Mutational Analysis of a Minibinder Against a YbhB/YbcL Family Protein

The target was a YbhB/YbcL family Raf kinase inhibitor-like protein.

Target sequence: MTLELKSAAFTPGSDIPKKFTCDGPDVSPALSWSELPANTQSISLIMDDPDAPAGTWVHWVLYDLPATMRELPENVPKDRELKNSARQGSNDFGRIGYGGPCPPPGRAHRYFFKLYALDAKTNLGPGATKAELERAMKGHILAQGELMGRYKR

Starting binder sequence: MSEMYKKIIEFLRKNRPDLSEKDIEIIAKAYVEAYEEVKKYEPGLEAEEDADKILHLAAELAKKKIEANLSDEQLKKLFMRIYIHLYKNF

All structures described here, and all gains, losses and ties in binding, were computed rather than measured.

Round 1. The A47G/K77L variant's predicted affinity sank far below that of the starting design. The binder's A47 had rested on the target's P105, while K77 had lain against W57, formed a salt bridge with D92 and hydrogen-bonded to the T56 backbone. The variant could not be placed reliably on the target. Leucine can make neither polar interaction, and glycine may have loosened the binder's third helix, so either could have contributed.

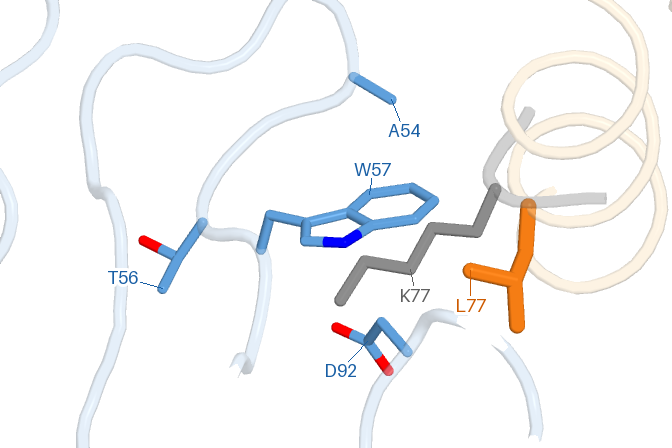
K77L beside the target's T56, W57 and D92, with the old side chain in gray, the new one in orange and target residues in blue. The close-ups each come from a single predicted structure, whose polar contacts are dashed; the description keeps to bonds found in a majority of the models.

Round 2. When E48D/L55W was put into the binder, predicted affinity fell steeply. E48 had touched the target's P53, P104, R107 and H109. The shorter aspartate kept P104 and the R107 salt bridge and gained a backbone hydrogen bond with P105, but lost P53 and the hydrogen bond to H109. W55 pressed more fully on the target's P53, while the binder's M80 left P104. Shorter reach and added bulk were both plausible causes.

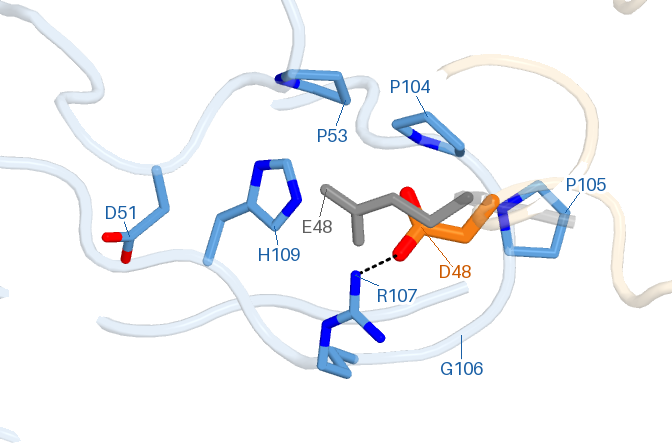
E48D among the target's P53, P104, R107 and H109.

Round 3. For E48R/M80Q/Y83R, modelled binding worsened greatly, and no dependable bound structure emerged. Arginine at 48 put a positive charge where glutamate had paired with the target's R107. Glutamine made position 80 polar where methionine had fitted against the target's A54, W57 and P104, and Y83R replaced a ring that had grazed P104. Charge repulsion and lost hydrophobic contact may have acted together.

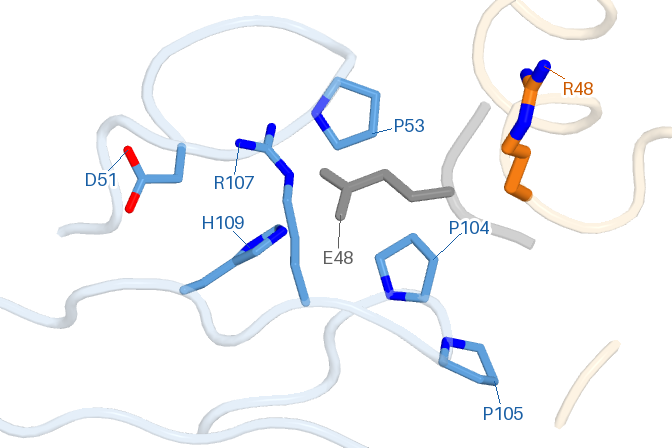
E48R, overlaid on the earlier design's pose, near the target's P104, R107 and H109.

Round 4. The predicted effect of K76V/K77L was much weaker binding. K76 had only brushed the target's A54, whereas K77 had engaged T56, W57 and D92. The binding mode was again unresolved. K77L was shared with round 1, which cast suspicion on losing this lysine, although the mutation was never tested alone.

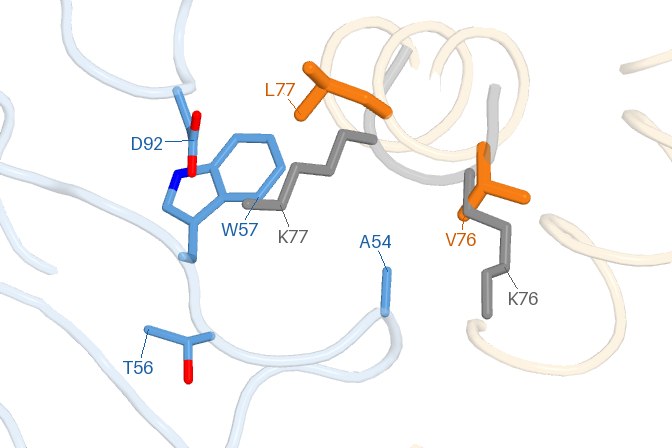
K76V/K77L near the target's A54, T56, W57 and D92.

Round 5. Modelling E49D/K76L suggested better binding to the target. E49, in the third helix, had made no lasting contact, but D49 formed a salt bridge with the target's R107. In the fourth helix, L76 settled against the target's A54, a small nonpolar residue suited to leucine. Either contact could have accounted for the gain. Both mutations were carried forward in the new running best.

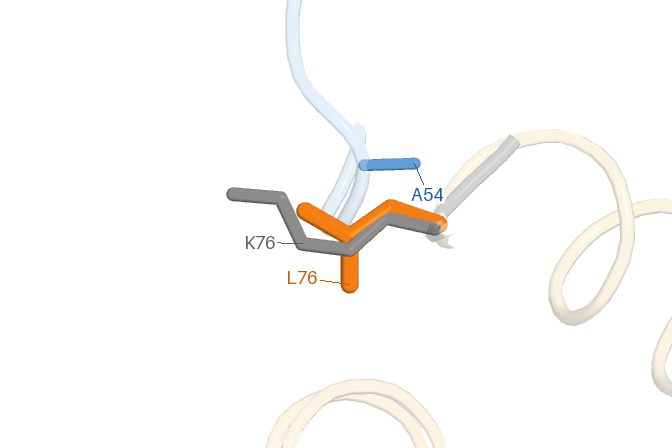
K76L next to the target's A54.

Round 6. A47P/E48N left predicted binding about level with the running best. Proline kept alanine's contact with the target's P105. N48 retained the hydrogen bond to H109 and touched P104 and R107, but left P53. Nearby, the binder's E46 gained a salt bridge and a backbone hydrogen bond with R107, and its A51 met P53, perhaps in compensation. The pair was not adopted in this round.

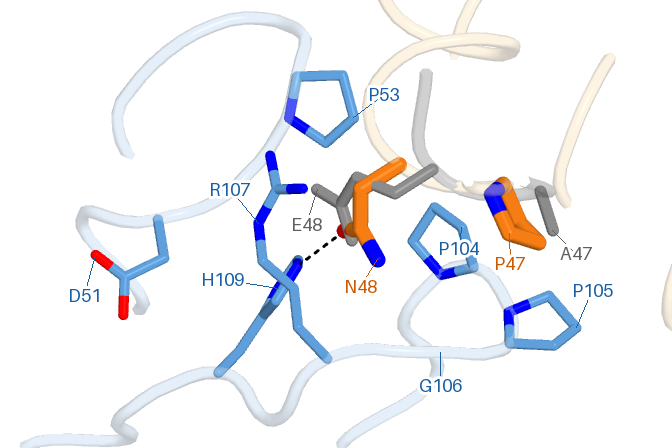
A47P/E48N beside the target's P104, P105, R107 and H109.

Round 7. The A47P/E48N/H85Y variant's predicted affinity rose above the running best. P47 lay against the target's P105 and G106, N48 kept the H109 hydrogen bond, and the binder's E46 again engaged R107. Only H85Y distinguished this variant from that of round 6, so it apparently tipped the balance. Neither histidine nor tyrosine at 85 touched the target persistently, however, so the contacts did not explain its effect. This variant became the running best.

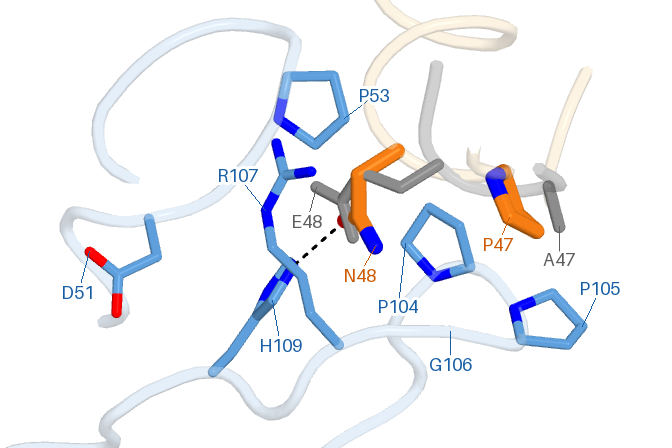
A47P/E48N facing the target's P105, G106, R107 and H109.

Round 8. With D49Y/K77I in the binder, computed affinity dropped sharply. Y49 gave up the salt bridge to the target's R107, and the binder's E46 and N48 also lost some of their hold on that arginine. I77 still touched the target's W57 but no longer engaged D92 or T56. Stripping charge pairs from separate parts of the interface probably outweighed the small gains elsewhere.

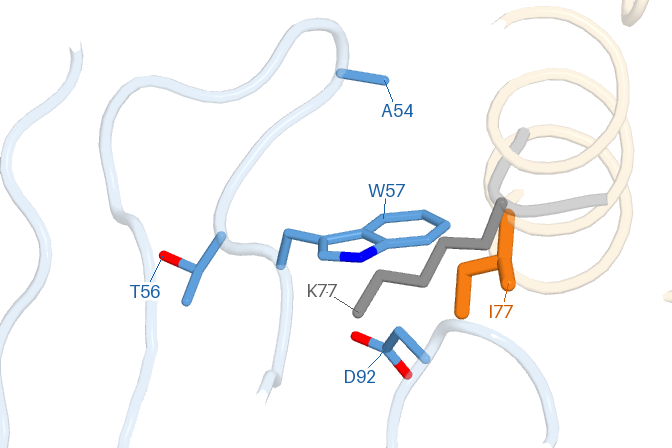
K77I near the target's T56, W57 and D92.

Round 9. For I27L/H56R, modelled binding held about steady. Position 27, in the second helix, stayed clear of the target. H56 had only skimmed the target's P53, and the longer arginine hydrogen-bonded to its backbone, while the binder's L55 lost contact with the same proline. These changes may have cancelled, and neither mutation was kept.

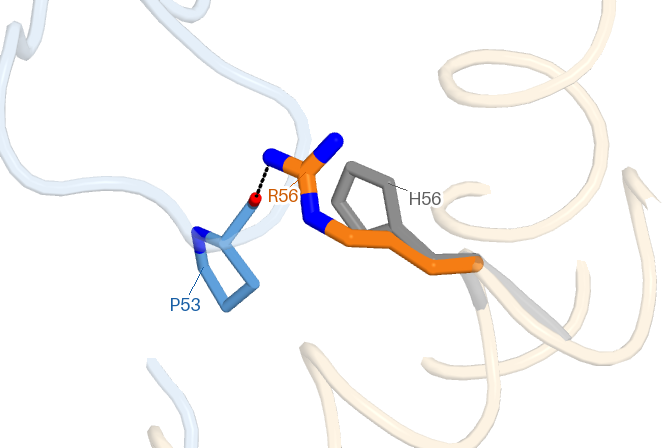
H56R beside the target's P53.

Round 10. The expected effect of P47V/R81F was far weaker binding, with no trustworthy placement on the target. P47 had rested on the target's P105 and G106. R81 had lain along the target's W57 and F93 and hydrogen-bonded to the F93 backbone. Phenylalanine might suit such aromatic neighbours but cannot donate that bond, a possible cause that could not be separated from the valine.

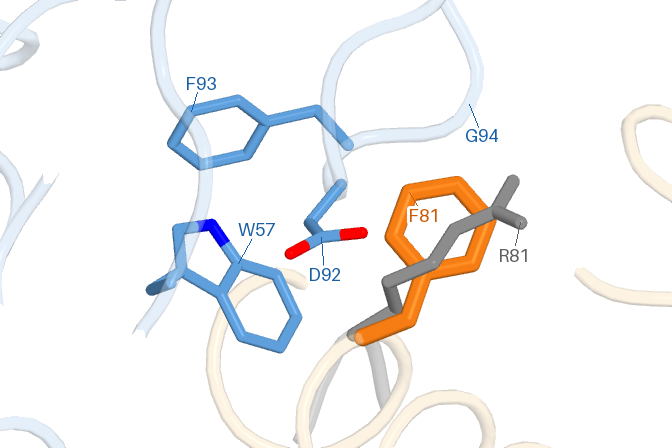
R81F near the target's W57 and F93.

Round 11. Modelling D50E/H56R/N69K suggested essentially unchanged binding. Positions 50 and 69 made no stable contact before or after, and this time neither did R56. The binder's D52 gained the target's P53 while M80 lost P104, a minor rearrangement consistent with the tie. The running best stood.

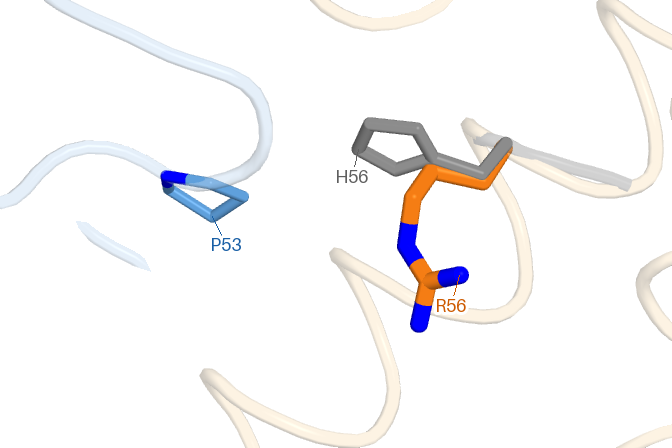
H56R in the vicinity of the target's P53.

Round 12. A51M/D52E/K77H put predicted binding far below the running best and left the bound arrangement uncertain. The binder's A51 had sat against the target's P53, with D52 just in reach of it, so longer side chains may have crowded that proline. Histidine, shorter than lysine and mostly neutral, was also unlikely to preserve the salt bridge from position 77 to the target's D92.

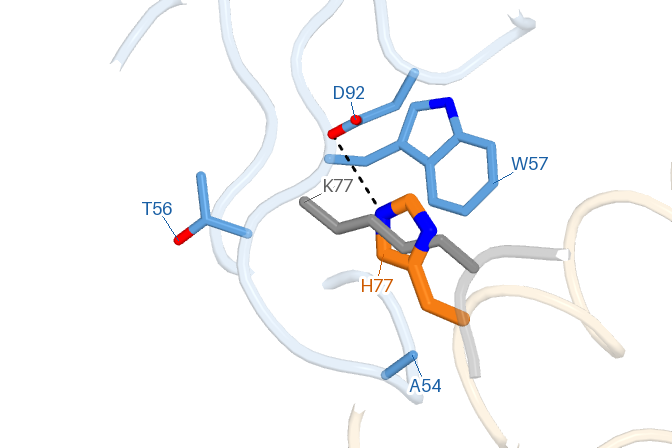
K77H near the target's T56, W57 and D92.

Round 13. The M80Q/R81K/K88F variant's predicted affinity fell far short of the running best, and the complex could not be modelled convincingly. M80 had spanned the target's P53, A54, W57 and P104, R81 had engaged W57 and F93, and K88 had touched C22. As in round 3, glutamine probably suited the nonpolar patch poorly. Lysine kept the charge at 81 but lacked arginine's flat, hydrogen-bonding head. No single mutation could be held responsible.

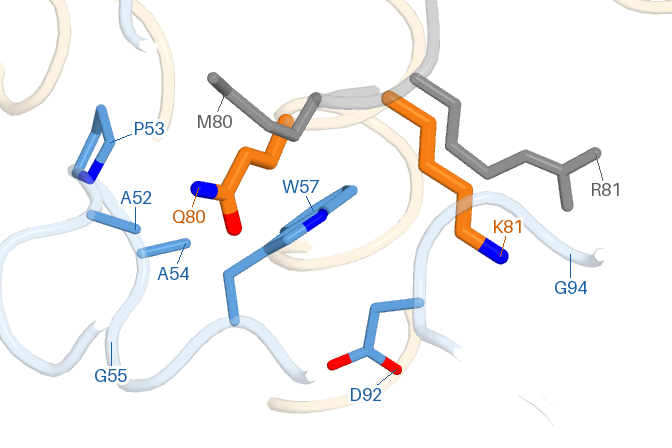
M80Q/R81K among the target's P53, A54 and W57.

Round 14. When K22R/H56R/N69K was introduced, computed affinity barely moved, and the variant was set aside. The binder's positions 22 and 69 remained out of contact, while R56 again hydrogen-bonded to the target's P53 backbone. Every variant carrying H56R had tied, with or without this bond, suggesting that it added little.

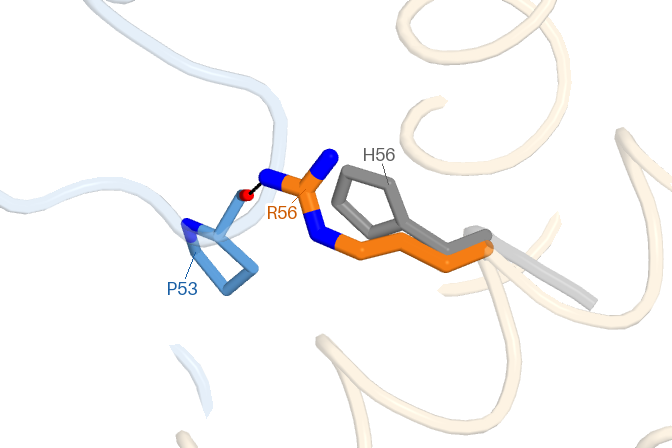
H56R alongside the target's P53.

Round 15. For A51L/D52E/K77M, modelled binding worsened, though less severely than in round 12. L51 touched the target's P53 and P104, and E52 also met P53, while the binder's M80 lost both prolines, perhaps displaced by the added bulk. M77 stayed against the target's W57 and D92 but lacked the salt bridge and the T56 hydrogen bond. The binder's R81 switched its hydrogen bond from the F93 backbone to that of D92. The new packing apparently did not repay these losses.

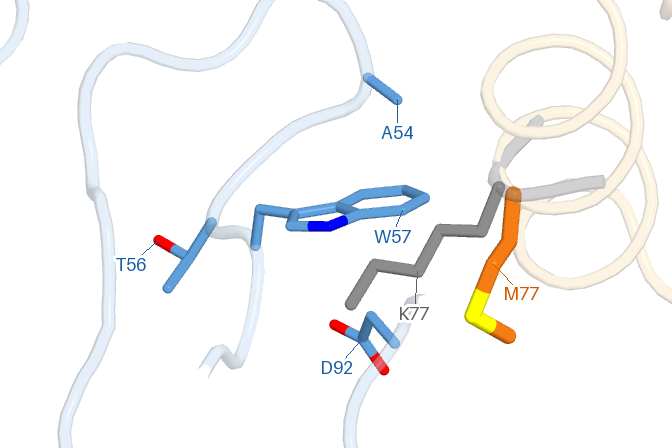
K77M against the target's W57 and D92, with T56 nearby.

Round 16. The predicted effect of P47A/N48E/D50R was neither stronger nor weaker binding, so the running best was retained. Restoring the original residues at 47 and 48 gave up contact with the target's G106, but E48 regained P53 and its R107 salt bridge while still hydrogen-bonding to H109. The binder's E46 loosened its grip on R107, and R50 made no lasting contact. As in round 6, the two arrangements seemed interchangeable.

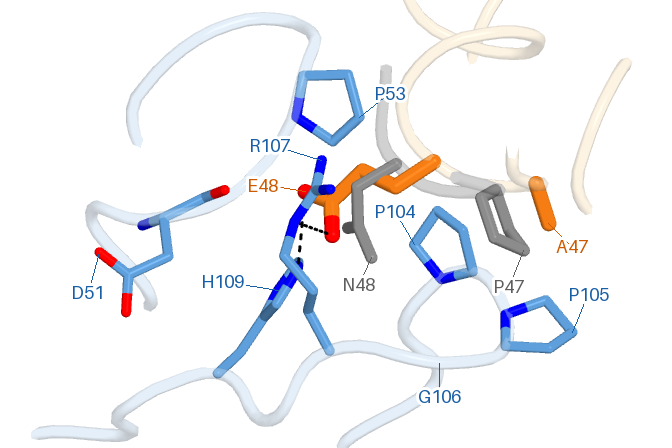
P47A/N48E beside the target's P53, P105, R107 and H109.

The best design overall was that of round 7, carrying A47P/E48N/E49D/K76L/H85Y. It was predicted to bind far better than the starting design, with a confidently modelled interface.

Final binder sequence: MSEMYKKIIEFLRKNRPDLSEKDIEIIAKAYVEAYEEVKKYEPGLEPNDDADKILHLAAELAKKKIEANLSDEQLLKLFMRIYIYLYKNF

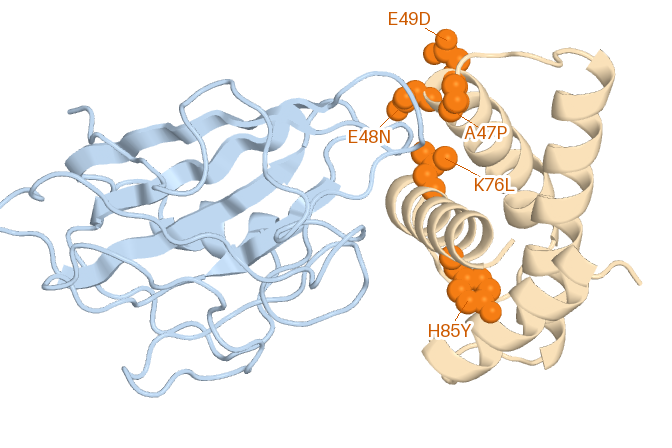
The final complex, with the target in pale blue, the binder in pale orange and side chains differing from the start as orange spheres.

The predictions favored a binder that covered the target's prolines and aromatic rings while pairing with its charges. In the fourth helix, they favored lysine at 77 for the target's D92 and T56, nonpolar methionine at 80 for P53, A54, W57 and P104, and arginine at 81 for W57 and F93. The binder's Y83, I84 and K88 added packing, and Y87 hydrogen-bonded to the target's R153 and the P103 backbone. Around the start of the third helix, the preferred arrangement placed acidic residues at 46 and 49 by the target's R107, alanine or proline at 47 on P105, and glutamate or asparagine at 48 to reach H109. Leucine at 76 and tyrosine at 85 accompanied the predicted gains without lasting contacts in the final model. The changes to avoid, all inferred from combined mutations, were replacing K77 or R81, making position 80 polar, placing aspartate or arginine at 48, removing the charge at 49, and adding bulk at 51 or 55 beside the target's P53.